Designing a nanobody against a Nocardia DUF3597 protein

The starting design is a 126-residue nanobody that sits against a largely helical surface of a DUF3597 domain-containing protein from Nocardia. None of the binders described here has been made or tested, and all structures and outcomes are computed.

The target sequence, which may be one domain of the protein: MTGNQSTSDNVDTSTAETTNADSNGTDDRLVASLREVGLSDRQIDGLARALDADGHVGQNGTFGPKVSGWLFRFRTEEATSVVAAVIALLTNHLGLPTTS

The starting nanobody, numbered sequentially along its chain: QVQLQESGGGLVQAGGSLRLSCAASGNTSIISIMGWYRQAPGKERELVASILSEEYTYYADSVKGRFTISRDNAKNTVYLQMNSLKPEDTAVYYCAAERKDIRYGGFPPGIKYDYWGQGTQVTVSS

The two are predicted to dock like this:
């Protein structure tokens, strides 16, 4: 038995061996990293919805339109260092090109 | 390079309306975000409104409900519809644009506008 276990964090005993296999889309590791950077659950939920809406892919080397819209708002309210950290996590998650 | 040209400024009585236009020319495919700033005499330049897309816009609190920013992608033009104008809106209005930056997935983490127009004067008399 493998690490479905995973799981993660929601302990749903009714389907114990599954880490929710549905298309929630957002990796638990990404969520943990976003919390460590300082994002609230509301911010993380909003970003997760944007990632789902973009299909978890970038667009021509950039973020898709919903993630870009989320960042447009996020950038106006957060310190530049926090925004840069979130961008780095997102580019890594999506496999987009990074600097240098 | 990118050039921005504002138009539509002028003198208007309080309560009136104006529509500013900003046409972008040159290599416009490198533009991500466009916006409007204003500067009154003796004051710092302030962001009035900005637009990433029709779905994602921002407005300063002082203009919410009175000003509307919009974008015509086919003409590479951004508009600022200014209604219910007040003498406090008197300023030089500048169009500004931010360059795409693929190093950050689209635009950089800090707000920084790379291109600016020459400005257009808006004067609201009582």
């Amino acid at each position: 038995m493998t690490g479905n276990q995973s799981t993660s964090d929601n302990v749903d005993t009714s389907t114990a061996e599954t880490t929710n296999a549905d298309s929630n889309g957002t990796d638990d590791r990404l969520v943990a990293s976003l919390r460590e950077v300082g994002l609230s659950d509301r911010q993380i939920d909003g970003l997760a919805r944007a990632l789902d809406a973009d299909g978890h892919v970038g667009q021509n080397g950039t973020f898709g339109p919903k993630v870009s819209g989320w960042l447009f708002r996020f950038r106006t309210e957060e310190a530049t260092s926090v925004v840069a950290a979130v961008i780095a996590l997102l580019t890594n998650h999506l496999g987009l090109p990074t600097t240098s | 390079q990118v050039q921005l040209q504002e138009s539509g400024g002028g003198l208007v009585q309080a309560g009136g309306s104006l529509r500013l236009s900003c046409a972008a020319s040159g290599n416009t495919s490198i533009i991500s975000i466009m916006g409007w700033y204003r500067q009154a005499p003796g004051k710092e330049r302030e962001l009035v409104a900005s637009i990433l897309s029709e779905e994602y816009t921002y407005y300063a609190d002082s203009v919410k409900g009175r000003f509307t920013i919009s974008r015509d992608n086919a003409k590479n033009t951004v508009y600022l519809q200014m209604n219910s104008l007040k003498p406090e809106d008197t300023a030089v209005y500048y169009c500004a644009a931010e360059r795409k930056d693929i190093r950050y997935g689209g635009f950089p983490p800090g707000i920084k506008y790379d291109y600016w127009g020459q400005g257009t004067q808006v004067t609201v008399s009582s």

The binder's I33 in CDR1 and S50, L52, Y56 and Y58 in CDR2 gather around the target's F72, while the binder's E55 forms a salt bridge with target K66. CDR3 meets the target's R75 through both side chains and backbone, and reaches on to target F63, I87 and T99. Each trial edits the working design, meaning the best design so far.

How should the G105P/I111H variant rank against the starting design in predicted binding? Far below it. In CDR3, G105 makes a backbone hydrogen bond to the backbone of target F63, and I111 rests on target R75 and T76. The variant cannot be placed reliably on the target. Proline restricts the backbone and has no amide hydrogen to donate, which could upset the pairing with F63, though the histidine may share the blame.

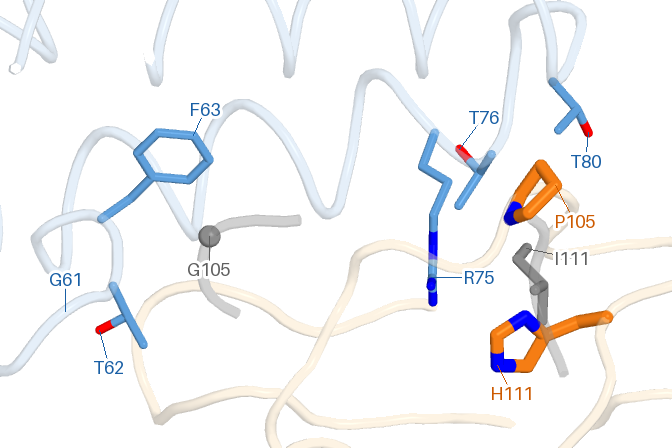
G105P/I111H overlaid on the earlier pose near target F63, R75 and T76, with old side chains gray, new ones orange and target residues blue. These views use one predicted model apiece and draw its polar contacts as dashes; the text follows the consensus of the predictions, so the two can differ.

Does E98Q/P109L strengthen predicted binding? Yes, it does, and both CDR3 edits enter the working design. The salt bridge from E98 to target R75 becomes a neutral hydrogen bond from Q98. L109 keeps proline's contacts with target T80, V83 and A84 but loses I87. Nearby, binder F107 trades target S68 for F63, and binder I111 draws away from target R75 and T76. Removing a proline may let the loop settle better, but neither edit can be credited alone.

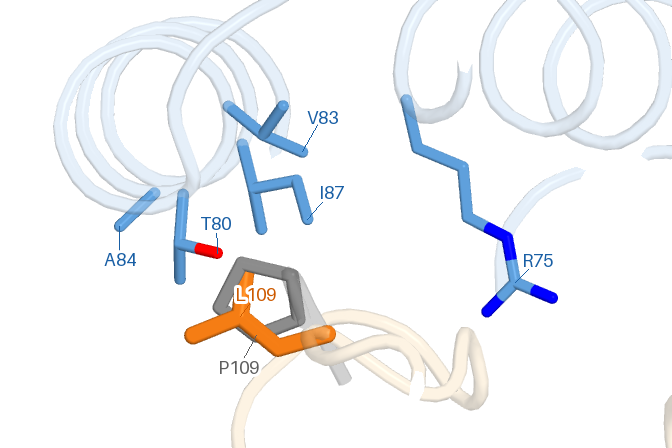
P109L beside target T80, V83, A84 and I87.

Does Y104L/L109F show enhanced predicted affinity over the working design? Yes, enhanced, so both edits are kept. L104 lies against target I87 as the tyrosine did, a reasonable match of aliphatic side chains. F109 gives up leucine's contacts and finds no lasting partner. Binder F107 gains target I87, while binder P108 loses its backbone hydrogen bond to target R75. This mixed exchange does not clearly explain the gain.

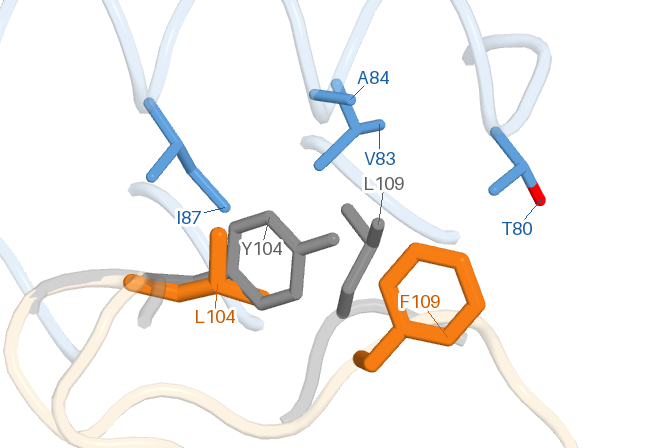
Y104L/L109F with target T80, V83, A84 and I87.

Suppose you need a binder at least as good as the working design. Does L104E/F107Y clear that bar? No, it is predicted to fall far short. L104 touches target I87, and F107 nestles among target F63, L71, F72, R75 and I87. The variant has no dependable binding pose, plausibly because a charge and a hydroxyl are costly to bury on this mostly nonpolar surface.

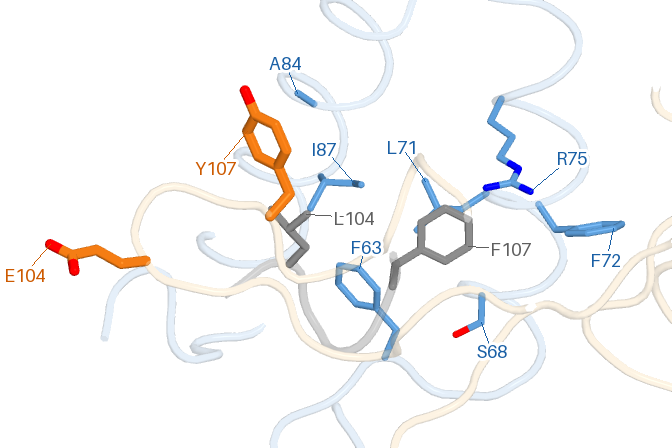
L104E/F107Y overlaid on the earlier pose among target F63, L71, F72, R75 and I87.

Does L52I/G110Y improve recognition of the target? No, modelled recognition worsens greatly. L52 in CDR2 lies on target S68 and F72, and the backbone of G110 in CDR3 hydrogen bonds to target R75. With both edited, the binder's placement becomes uncertain. The altered branching at 52, the new bulk at 110, or both could be responsible.

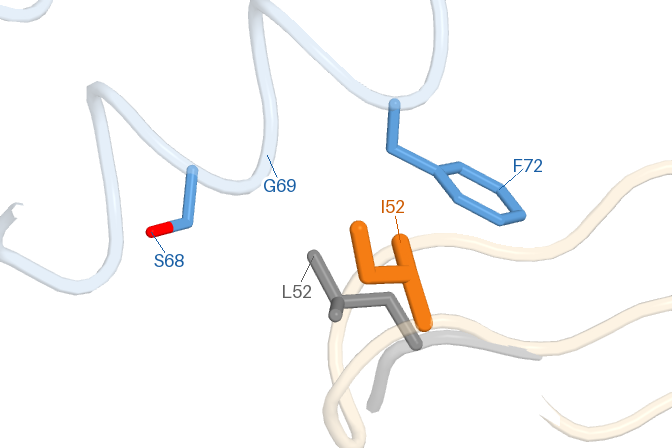
L52I overlaid on the earlier pose beside target S68, G69 and F72.

Where should Y56E/G110W rank against the working design? Far below it in predicted binding. Y56 in CDR2 covers target G69, F72 and R73. The pair swaps that ring for a carboxylate and puts a very large side chain where G110 approaches target R75. No trustworthy pose emerges, so lost packing and crowding remain only possible causes.

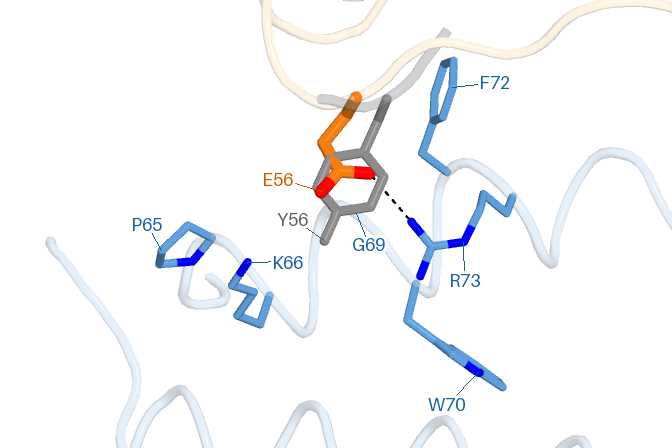
Y56E with target G69, F72 and R73.

Does I111F strengthen binding to the target? Yes, predicted binding is stronger, and the edit is carried forward. In the working design, I111 only grazes target R75, whereas F111 packs against it. An aromatic face suits arginine's flat, positively charged end, which may account for the benefit of this single edit.

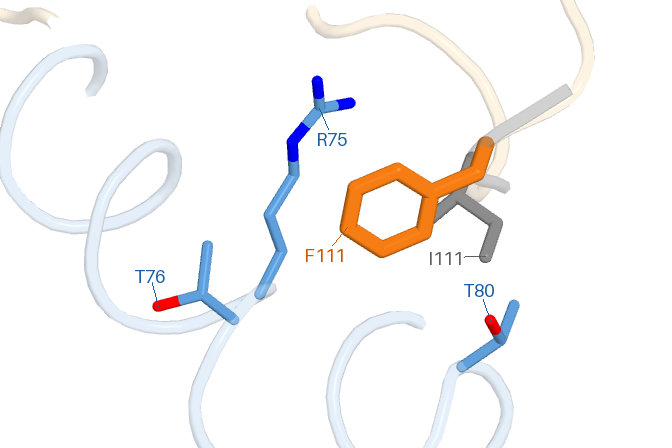
I111F near target R75, T76 and T80.

Is affinity enhanced by G110L? No, predicted affinity is diminished. Leucine reaches target T80 and V83, but glycine's backbone hydrogen bond to target R75 disappears, and binder F107 loses target I87. The new nonpolar contacts apparently do not repay what is lost.

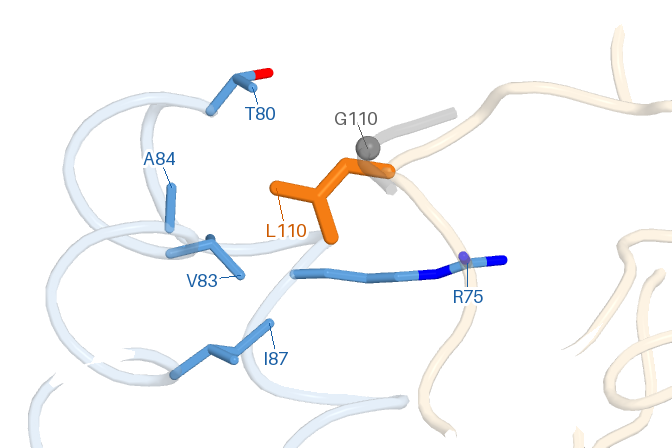
G110L with target R75, T80, V83 and I87.

Is R103L/F111D at least as good as the working design? Yes, it roughly matches it in predicted binding, though without a gain it is not adopted. R103 in CDR3 touches target T99, and L103 spreads across target P97, T98 and T99. Meanwhile D111 only brushes target R75 and T80, forming no salt bridge in place of the ring's packing. A gain at one position may offset a loss at the other.

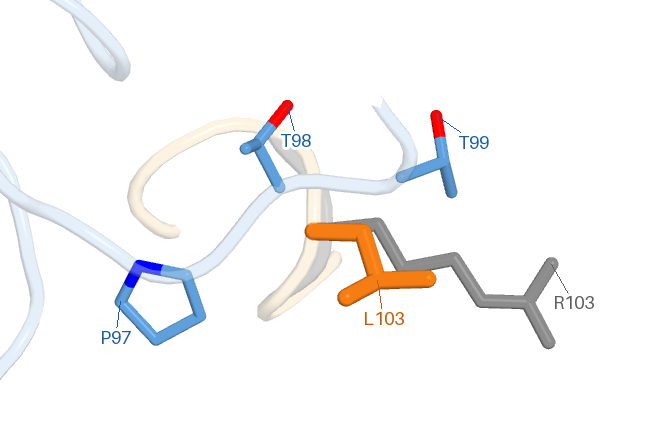
R103L beside target P97, T98 and T99.

Does Y56W/T57V confer better recognition? No, computed recognition is essentially unaffected, and the working design stands. W56 covers target G69, F72 and R73 just as tyrosine does, and binder position 57 barely reaches target F72 with either side chain. Another aromatic ring seems acceptable at 56.

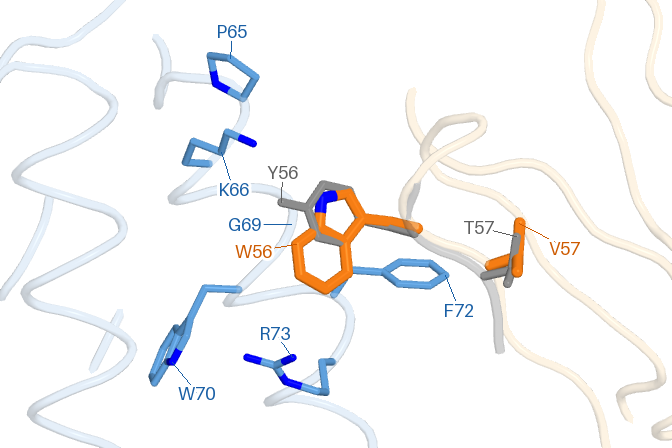
Y56W/T57V with target G69, F72 and R73.

How does L104I rank against the working design? Far below it in predicted binding. Both isomers touch target I87, but with isoleucine, binder F107 loses its own contact with I87, while binder F111 gains target T76. Branching next to the backbone may shift the loop, although such modest changes do not fully explain so large a drop.

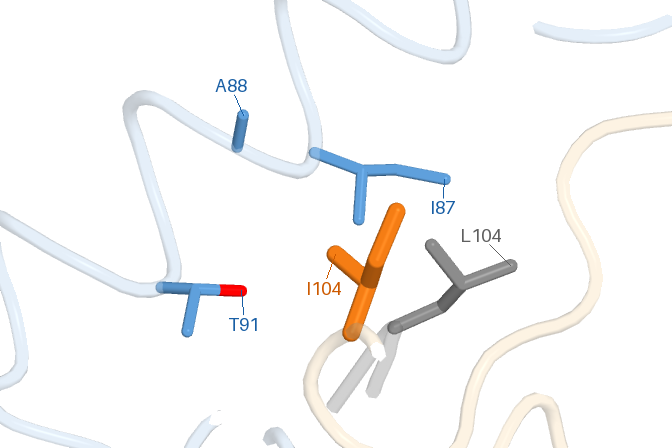
L104I near target I87, A88 and T91.

Does F107L strengthen binding? No, binding is predicted to get much weaker. Phenylalanine spans target F63, L71, F72, R75 and I87, whereas leucine retains only L71. Binder F109 picks up target T80 and A84, and binder F111 picks up target T76, without making up the loss. The site seems to need the ring's breadth as well as its nonpolar character.

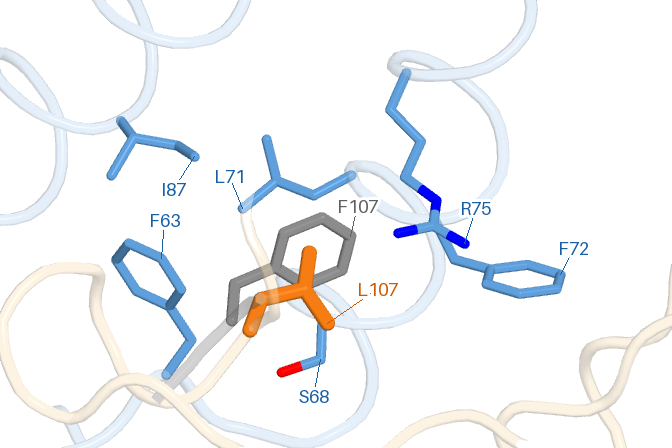
F107L among target F63, L71, F72, R75 and I87.

Does I51N/P108S show enhanced affinity? No, expected affinity is sharply diminished. I51 in CDR2 only skims target F72, as P108 in CDR3 does target R75, yet the variant finds no convincing pose. Direct contacts do not explain this. Either residue might instead help hold its loop in shape.

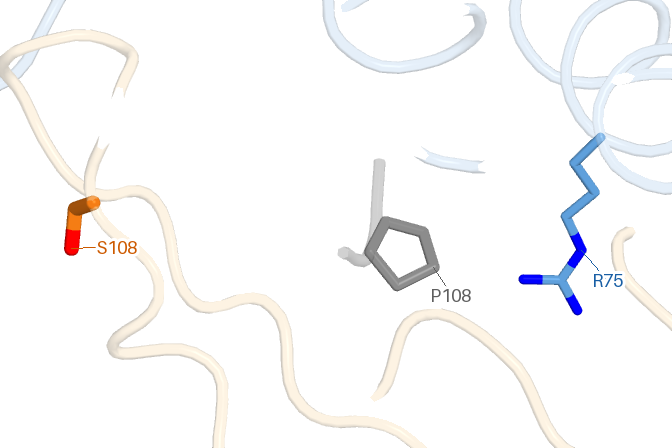
P108S overlaid on the earlier pose beside target R75.

Does S50F meet the standard set by the working design? No, its predicted binding falls far short. The small S50 sits directly against target F72, and the variant cannot be positioned with confidence. There is probably no room for another ring among the binder residues already surrounding F72.

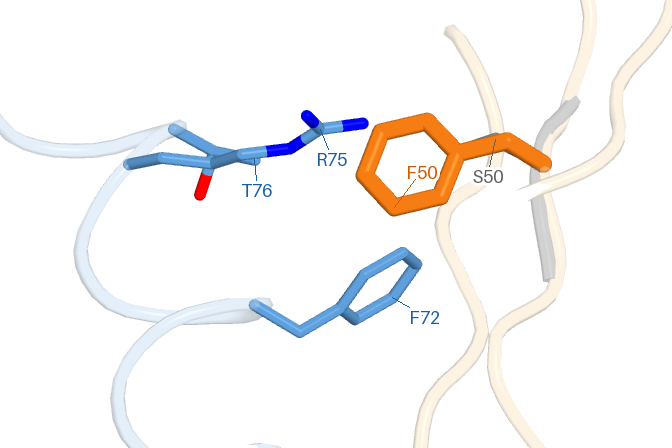
S50F overlaid on the earlier pose near target F72, R75 and T76.

Does L52I on its own improve recognition? No, modelled recognition is much worse. I52 still touches target S68 and F72, but binder Y58 loses target T76 and binder F107 loses target I87, while binder F109 gains target T80. The changed shape may nudge the whole interface. This edit could therefore have contributed to the earlier L52I/G110Y result.

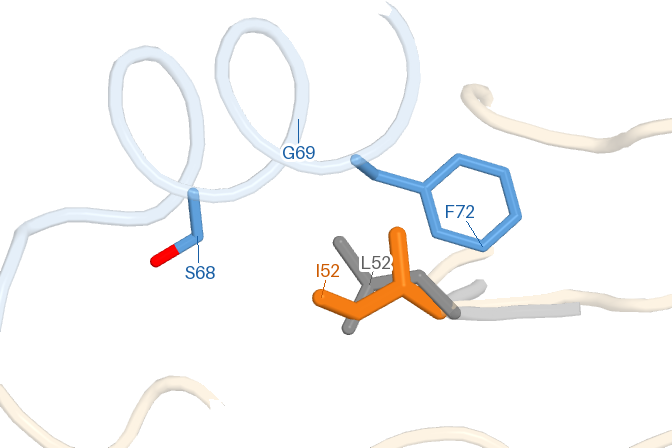
L52I with target S68, G69 and F72.

How should Y58W/I102L be ranked? About level with the working design in predicted binding, so neither edit is kept. W58 preserves tyrosine's packing on target F72 and T76, suggesting room for a larger ring. In CDR3, I102 lightly touches target G61, T62 and P97, and L102 stays similarly peripheral near T62 and P97.

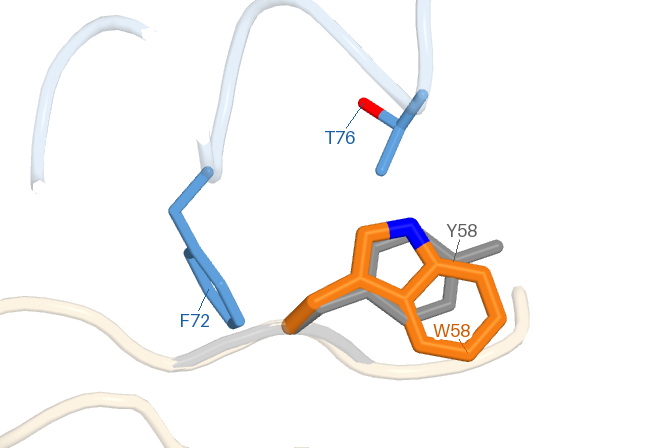
Y58W beside target F72 and T76.

Does I51T/F107Y strengthen binding? No, computed binding gets much weaker. Binder position 51 remains at the fringe of target F72. Y107 keeps most of phenylalanine's contacts, exchanges target I87 for S68, and hydrogen bonds to the backbone of target L71 and F72. Binder F111 also gains target T76. The new bonds may not repay burying a hydroxyl, or T51 may unsettle CDR2, and this trial cannot separate the two.

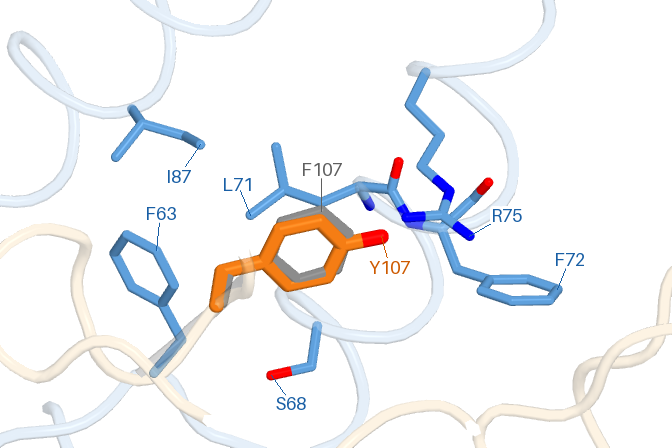
F107Y among target F63, S68, L71, F72 and I87.

Does Y56F/F107I have enhanced affinity? No, predicted affinity is greatly diminished. F56 retains target G69, F72 and R73, but I107 holds only target F63 and L71, losing F72, R75 and I87. Binder P108 regains its hydrogen bond to target R75, and binder F109 and F111 reach target T80 and T76, respectively. The resemblance to F107L makes the lost ring the likelier cause.

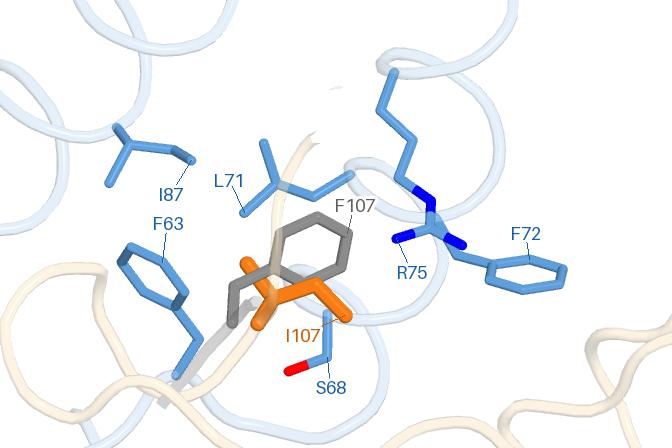
F107I with target F63, L71, F72, R75 and I87.

The best design overall carries E98Q/Y104L/P109F/I111F relative to the start. It is predicted to bind far better than the starting nanobody, and its interface is modelled with confidence.

Its sequence: QVQLQESGGGLVQAGGSLRLSCAASGNTSIISIMGWYRQAPGKERELVASILSEEYTYYADSVKGRFTISRDNAKNTVYLQMNSLKPEDTAVYYCAAQRKDIRLGGFPFGFKYDYWGQGTQVTVSS

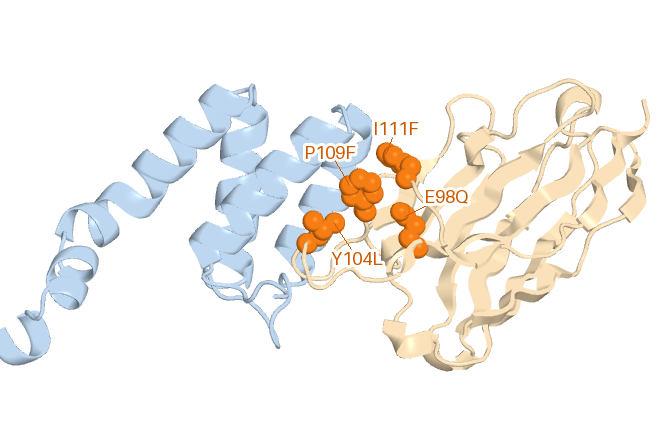
The whole final complex, with the target pale blue, the binder pale orange and the side chains that differ from the start as orange spheres.

The predictions favor a binder that surrounds the target's F72 and R75 while reaching its I87. Phenylalanine at binder position 107 links these sites, and every variant replacing it fares much worse. Around target F72, the favored binder has I33, a small residue at 50, leucine at 52 and aromatic rings at 56 and 58, where tryptophan appears tolerated. At target R75, it offers a hydrogen bond from Q98, the backbone of G110 and a ring at 111, the only improvement isolated by a single edit. It also keeps L104 on target I87, G105 paired with target F63, and E55 opposite target K66.

The predictions argue against isoleucine at binder positions 52 and 104 and against bulk at 50 and 110. Less certainly, because these edits come in pairs, they also disfavor proline at 105, a negative charge at 104 and polar replacements at 51 and 108.